Engineer: A lysine on one of the target's helices sits close to an arginine of the binder, positive charge beside positive charge. The target is a WYL domain-containing protein from Methanomicrobiaceae, possibly just one domain of it, and the binder is a nanobody, numbered sequentially along its chain.

Target: MHSKICDAIKTKNQIKIIYDGQTRIINPHLIGIHHKSGKKTLRAYQVGGHSNSGKIPDWRMYSIDKISSVSHLDNSFEINQGYNPNDSHMSSIICRV

Starting nanobody: QVQLVESGGGVVQAGGSLRLSCAASGSSFRILKMAWYRQAPGNVRRLVAAIWASDGETNYEDSVRGRFTISRDNAENTVSLQMNSLKPEDTAIYYCNVHYLLAGSFPGLESWGQGTQVTVSS

The two are predicted to dock like this:
Amino acid sequence: MHSKICDAIKTKNQIKIIYDGQTRIINPHLIGIHHKSGKKTLRAYQVGGHSNSGKIPDWRMYSIDKISSVSHLDNSFEINQGYNPNDSHMSSIICRV
Amino acid sequence: QVQLVESGGGVVQAGGSLRLSCAASGSSFRILKMAWYRQAPGNVRRLVAAIWASDGETNYEDSVRGRFTISRDNAENTVSLQMNSLKPEDTAIYYCNVHYLLAGSFPGLESWGQGTQVTVSS
């Protein structure tokens, strides 16, 4: 699961995920270990799909264990404004752009 | 730096088939994704097909879906594109594209082939 997302991060490739049962279209930037929960966590810029807050595009964190499906899309992305490569919510970094 | 060698282009009648091949070479690299792009005269270079190294997932441009098949060879450093039911609109220069890592480095790196001409006559 996270290795497929990490490949998309390294190639800067847009992905579709099914997160908590809902489709999200995202630009994945970083996977780390969340400093509070200790869970593998994805930092991504959501550009489409479902959002509980309704704010798209926007930065999101996704718990990897809630991702049931990952698909590579045709589109690449440029690193989105507001990205922090030293994400303060992560105790360690597994992969990043 | 990963270097790419394409082969297999040429001239073919509409309805015919061609198989493109691309071999990646270099020292101490790991492939993430291999792809074919094409560029017709007066147009931008566009994705035709891609294959992901980790799980073999493929992506295809809609106009080639069902006619073209991307695959990796046993060596995993060679990608092929089987092109069936060719149409005049498939005429283009086809470019091999590879995303890769050198020995654990970030970010991912990208290499392009020189391109190979495919011409489909009616």

How do the two meet?

Analyst: All the structures and binding outcomes here are computed, and none is measured. That lysine is the target's Lys10, near the binder's Arg30. The site spans helical residues Ser3, Lys4, Asp7, Lys10 and Thr11, loop residues Asn13, Asp74 and Val97, and strand residues His72 and Ile93 through Arg96. The binder's CDR1 reaches Thr11 and Asn13, CDR2 covers the area from Lys4 to His72, and CDR3 meets Lys10 and Thr11.

Engineer: Estimate whether L101D, in CDR3, improves, impairs or maintains binding.

Analyst: It likely improves it, by a large predicted margin. Leu101 only rests against the target's Lys10, whereas aspartate forms a salt bridge with it. The binder's Gly104 backbone also gains a hydrogen bond to Lys10, and its Phe106 meets the target's Arg96. Pairing the lysine's charge plausibly helps settle the loop. This variant becomes the current lead.

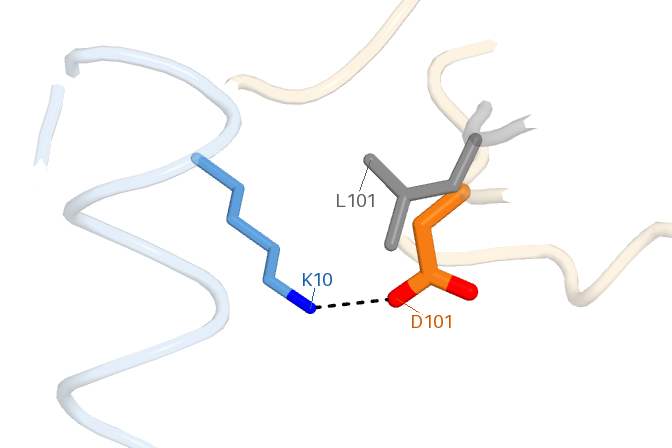
L101D beside Lys10, with the old side chain gray, the new one orange and the target's residues blue. Throughout, dashed lines are the polar contacts of just the one model drawn; the discussion ignores those that don't recur across predictions.

Engineer: Tell me if D101T compromises binding.

Analyst: Yes, predicted binding is compromised. Neutral threonine gives up the salt bridge and hardly reaches Lys10, and the binder's Ser105 backbone loses its hydrogen bond there. New contacts from the binder's Pro107 to Val97 and its Gly108 backbone to that of Lys10 apparently don't compensate. Asp101 stays.

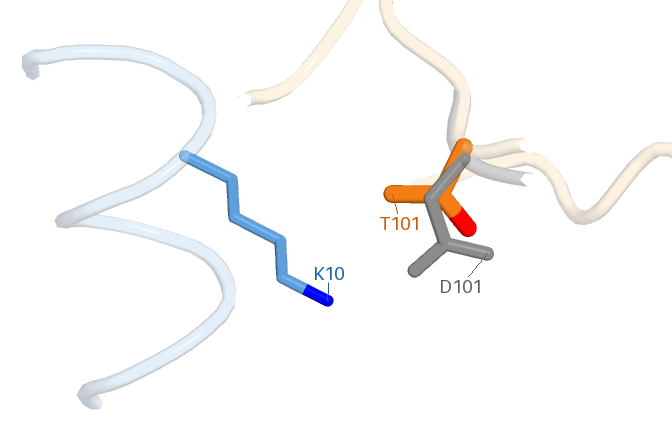
D101T with the target's Lys10.

Engineer: What's your verdict on K33R+D101Y+F106Y: a help, a hindrance or neither?

Analyst: A major hindrance, in the prediction. In the current lead, CDR1's Lys33 hydrogen-bonds to the target's Asn13, Asp101 pairs with Lys10, and Phe106 lies against Ile93, Cys95 and Arg96. The variant can't be placed reliably, so its contacts are unknown. Losing the acid is a plausible cause, but no single edit can be blamed, and none is kept.

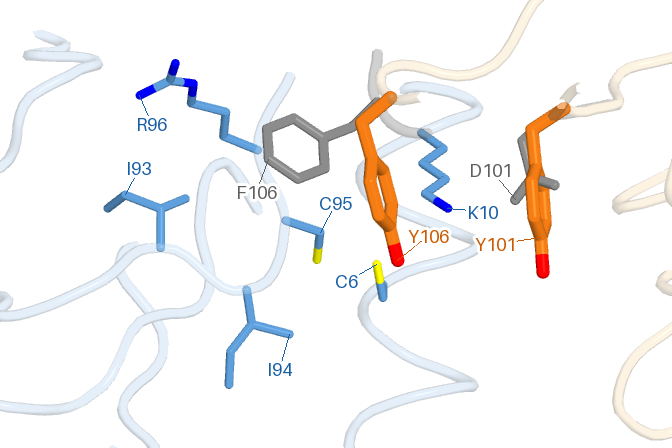
F106Y and D101Y laid onto the earlier design's pose, near the target's Lys10, Ile93, Cys95 and Arg96.

Engineer: What is the expected affinity change for D55K, in CDR2?

Analyst: A large expected decrease. Asp55 forms a salt bridge with the target's Lys4, while lysine finds no stable partner, presumably because the two positive charges repel. The binder's Gly104 also loses its backbone bond to Lys10. Asp55 stays.

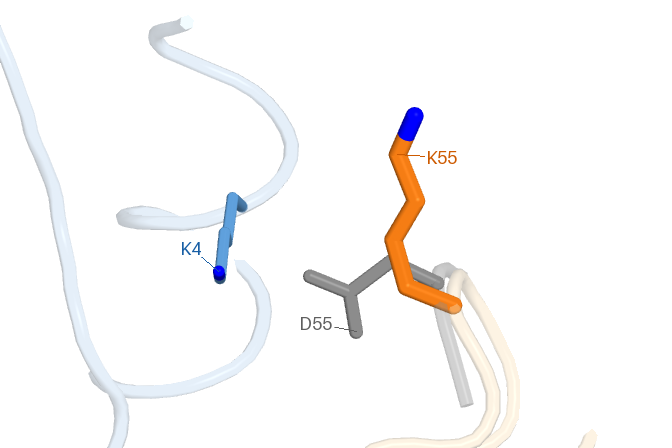
D55K with the target's Lys4.

Engineer: Would D55E improve, impair or maintain binding?

Analyst: It is predicted to maintain it. Glutamate is one carbon longer and still bridges to Lys4, suggesting that charge matters more here than exact reach. With nothing gained, the current lead stands.

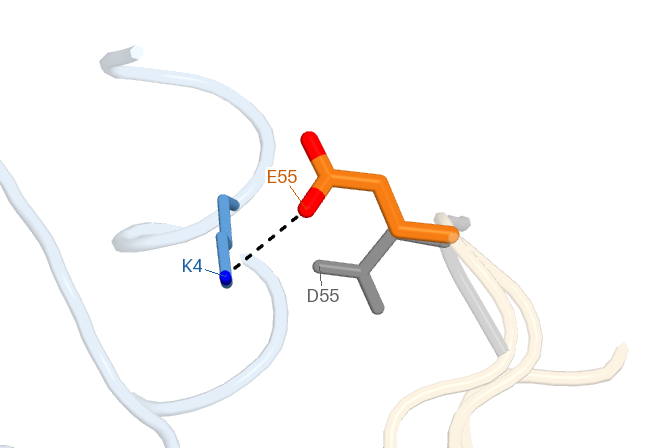
D55E with the target's Lys4.

Engineer: Does W52Q, also in CDR2, compromise binding?

Analyst: Yes, severely, according to the prediction. Trp52 spreads across the target's Asp7, Ala8, Thr11, Asn13 and His72, and with glutamine no dependable binding arrangement emerges. A flexible polar side chain probably can't replace the broad ring spanning helix, loop and strand. Trp52 is retained.

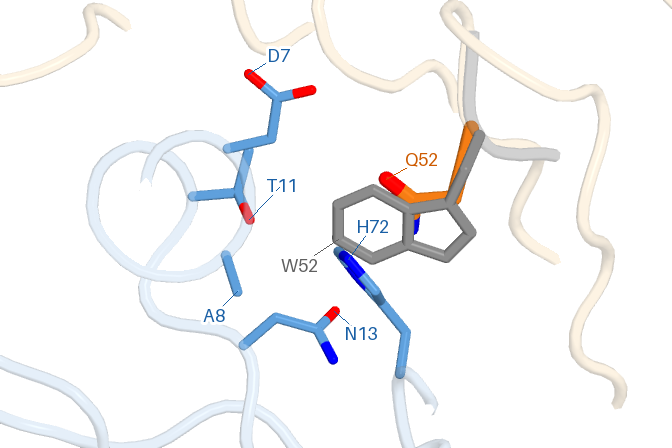
W52Q among the target's Asp7, Ala8, Thr11, Asn13 and His72.

Engineer: Is R30Y, in CDR1, a help, a hindrance or neither?

Analyst: A large predicted hindrance. Removing Arg30's positive charge from beside the target's Lys10 looks attractive, yet the tyrosine variant has no trustworthy placement. The contacts don't explain this. Arg30 stays.

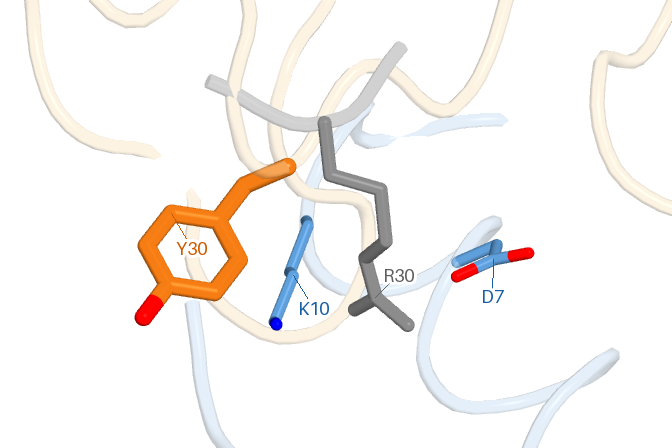
R30Y laid onto the earlier design's pose, near the target's Asp7 and Lys10.

Engineer: What affinity change is expected for S54R, in CDR2?

Analyst: A predicted increase. In the current lead, Ser54 only grazes the target's Asp7. Arginine forms a salt bridge with it and lays its long side chain against Ser3 and Lys4. That seems to outweigh two lost contacts, the binder's Asn59 with Asp74 and its Gly104 backbone with Lys10. This becomes the current lead, carrying L101D+S54R.

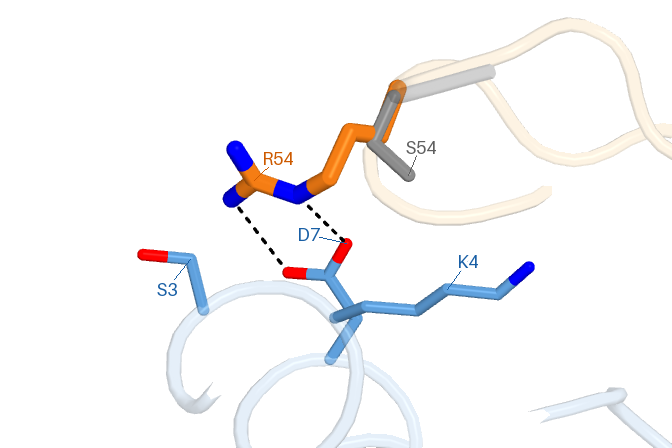
S54R with the target's Ser3, Lys4 and Asp7.

Engineer: Estimate whether D101W improves, impairs or maintains binding.

Analyst: It likely impairs it, with a large computed drop. The salt bridge to Lys10 goes, and the variant's position on the target becomes uncertain. Alongside leucine and threonine, this suggests that the position needs a negative charge, and that bulk is no substitute. Asp101 remains.

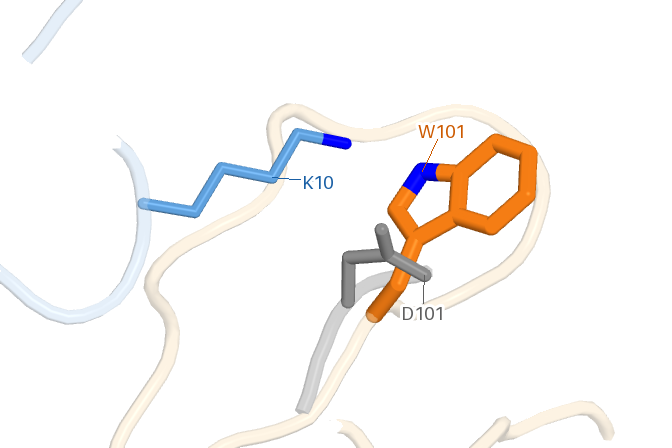
D101W laid onto the earlier design's pose, beside the target's Lys10.

Engineer: Tell me if E57N+F106V+P107L compromises binding.

Analyst: It doesn't; it is predicted to strengthen it. In CDR3, Phe106 touches the target's Lys10, Cys95 and Arg96, whereas valine nestles against Ile93, Ile94 and Cys95 and makes a backbone-to-backbone hydrogen bond with Arg96. Position 107 trades proline's contact with Val97 for leucine's with Arg96. In CDR2, Glu57 has a salt bridge to Lys4 and hydrogen bonds to His72, while asparagine holds no lasting contact.

Elsewhere, the binder's Lys33 gains contact with Thr11, and Asp101 lies more closely against Lys10. Its Asn59 shifts from His72 to Asp74, which framework Leu47 leaves. A better fit along the strand may offset the losses, but this variant can't apportion credit. All three edits enter the current lead.

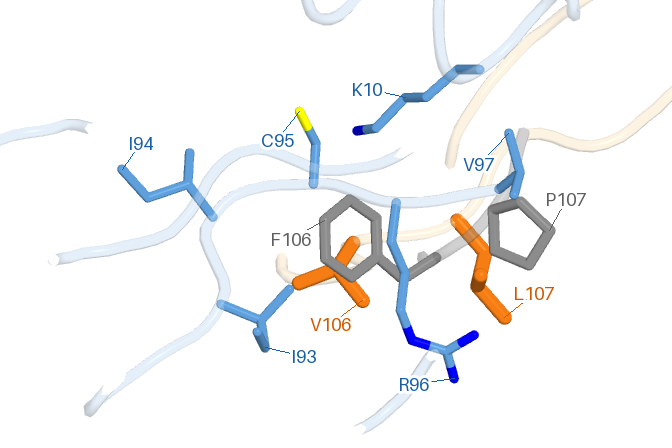
F106V and P107L, with the old binder laid onto the new pose, beside the target's Lys10 and Ile93 through Val97.

Engineer: Your verdict on W52F: help, hindrance or neither?

Analyst: A predicted hindrance. Phenylalanine keeps the target's Asn13 and His72 but loses Asp7 and Thr11. The binder's Asp55 also loses its bridge to Lys4, and Asn59 its hydrogen bond to Asp74. The smaller ring seems to cover too little, so tryptophan stays.

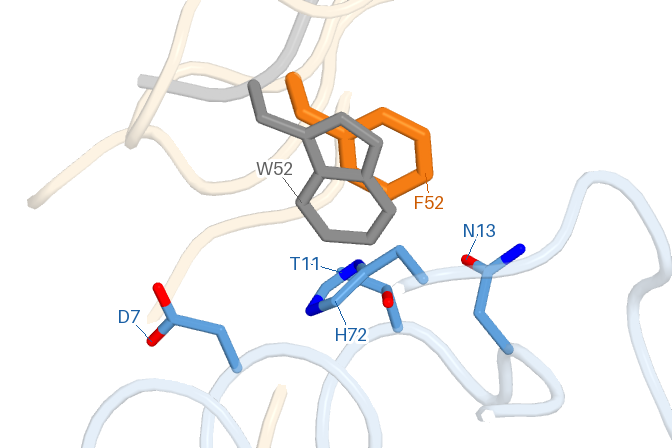
W52F among the target's Asp7, Thr11, Asn13 and His72.

Engineer: What is the expected affinity change for L107I?

Analyst: None to speak of is predicted. Isoleucine leans on the target's Arg96 as leucine does, so the branching seems unimportant. The current lead is unchanged.

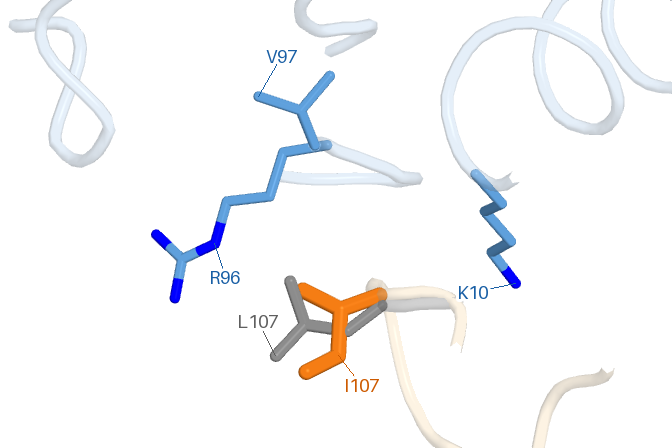
L107I near the target's Lys10, Arg96 and Val97.

Engineer: Does R54T improve, impair or maintain binding?

Analyst: It is predicted to impair it. Threonine hydrogen-bonds to the target's Asp7 but lacks arginine's salt bridge and its reach to Ser3 and Lys4. The binder's Arg30 now bridges to Asp7, apparently without making up the difference. Arg54 stays.

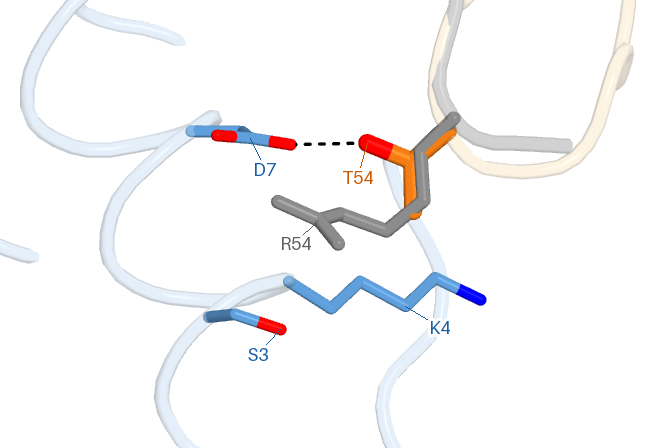
R54T with the target's Ser3, Lys4 and Asp7.

Engineer: Would R54S compromise binding?

Analyst: Yes, modelled binding weakens. The original serine scarcely brushes Asp7 and leaves Ser3 and Lys4 uncovered, though Arg30 again pairs with Asp7. Arginine's advantage thus holds with the revised CDR3, and it is kept.

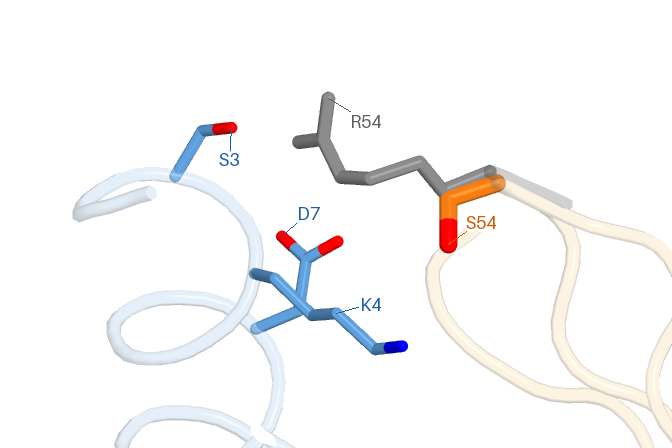
R54S with the target's Ser3, Lys4 and Asp7.

Engineer: Is L107E a help, a hindrance or neither?

Analyst: Neither, really, in the prediction. Glutamate keeps contact with the target's Arg96 and adds a salt bridge, while the binder's Val106 gains Arg96 and loses Cys95. The bridge may merely repay the cost of drawing charged groups out of water. Leu107 stays.

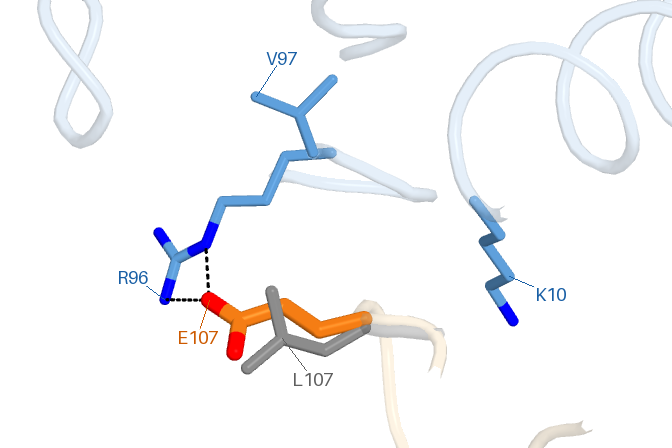
L107E near the target's Lys10, Arg96 and Val97.

Engineer: What affinity change do you expect for V106F?

Analyst: A predicted decrease. Phenylalanine keeps the backbone bond to the target's Arg96 and touches Cys95 and Arg96, but loses Ile93 and Ile94. This isolates one of the earlier combined edits and suggests that compact, branched valine fits the strand better. Val106 is retained.

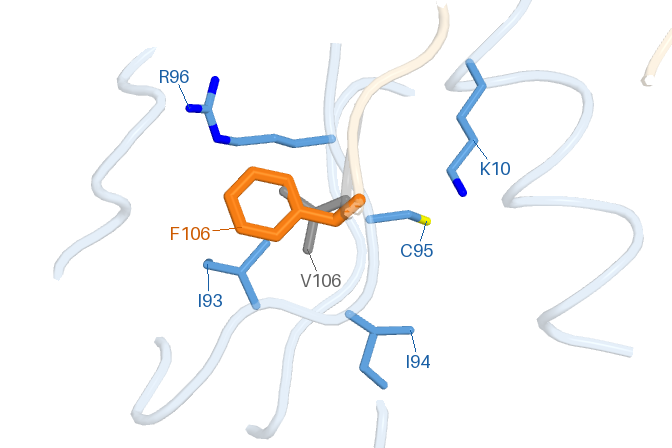
V106F beside the target's Lys10, Ile93, Ile94, Cys95 and Arg96.

Engineer: Estimate whether L107F improves, impairs or maintains binding.

Analyst: It likely maintains it, as computed. The ring rests on the target's Arg96 as leucine does. The binder's Arg54, Asn59 and Val106 lose close contact with Lys4, Asp74 and Cys95 respectively, at no evident cost. Position 107 looks tolerant, and the current lead stands.

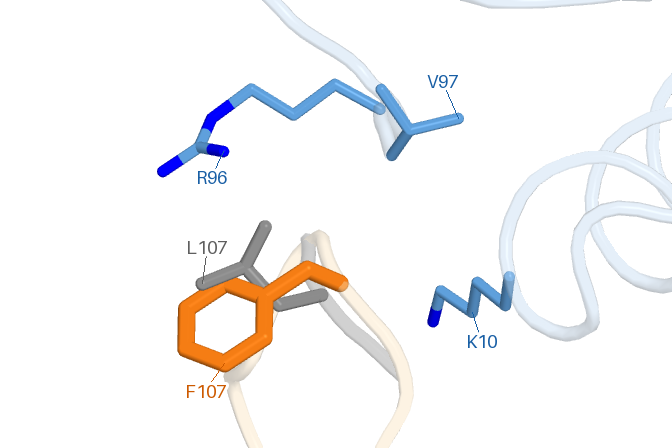
L107F near the target's Lys10, Arg96 and Val97.

Engineer: Tell me if R54N compromises binding.

Analyst: Yes, predicted binding suffers. Like threonine, asparagine hydrogen-bonds to the target's Asp7 while Arg30 supplies a salt bridge, and the contacts with Ser3 and Lys4 vanish. Short neutral side chains seem unable to match arginine's reach and charge, so Arg54 stays.

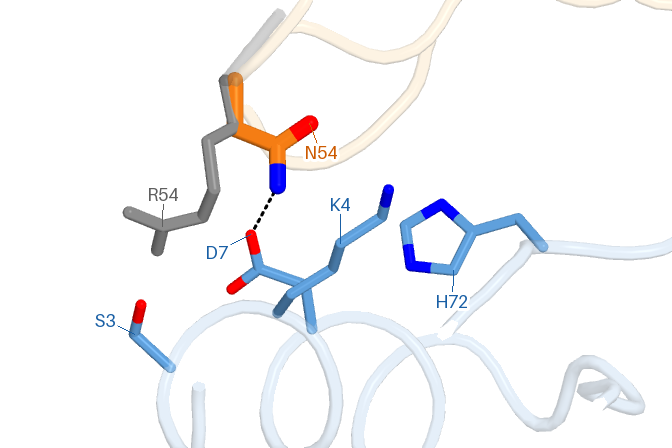
R54N with the target's Ser3, Lys4, Asp7 and His72.

Engineer: Which design comes out best overall?

Analyst: The one carrying S54R+E57N+L101D+F106V+P107L. It is predicted to bind far better than the start, with a confidently modelled interface.

Final nanobody: QVQLVESGGGVVQAGGSLRLSCAASGSSFRILKMAWYRQAPGNVRRLVAAIWARDGNTNYEDSVRGRFTISRDNAENTVSLQMNSLKPEDTAIYYCNVHYDLAGSVLGLESWGQGTQVTVSS

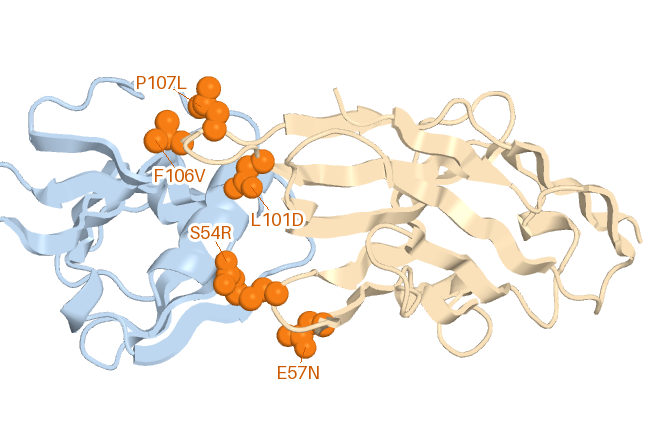
The whole final complex, with the target pale blue, the binder pale orange and the side chains that differ from the start as orange spheres.

Engineer: So what does this target want from a binder?

Analyst: The predictions favor matching the helix's charges: aspartate at binder position 101 for Lys10, either acid at 55 for Lys4, and arginine at 54 for Asp7. They also favor tryptophan at 52, spanning Asp7, Thr11, Asn13 and His72, and valine at 106 against Ile93 through Cys95. Position 107 accepts leucine, isoleucine, glutamate or phenylalanine beside Arg96, while the effect of Asn57 alone is unknown.

They disfavor neutral residues at 101, lysine at 55, short polar residues at 54, smaller side chains at 52 and phenylalanine at 106. They also disfavor tyrosine in place of Arg30, despite that arginine's closeness to the target's Lys10.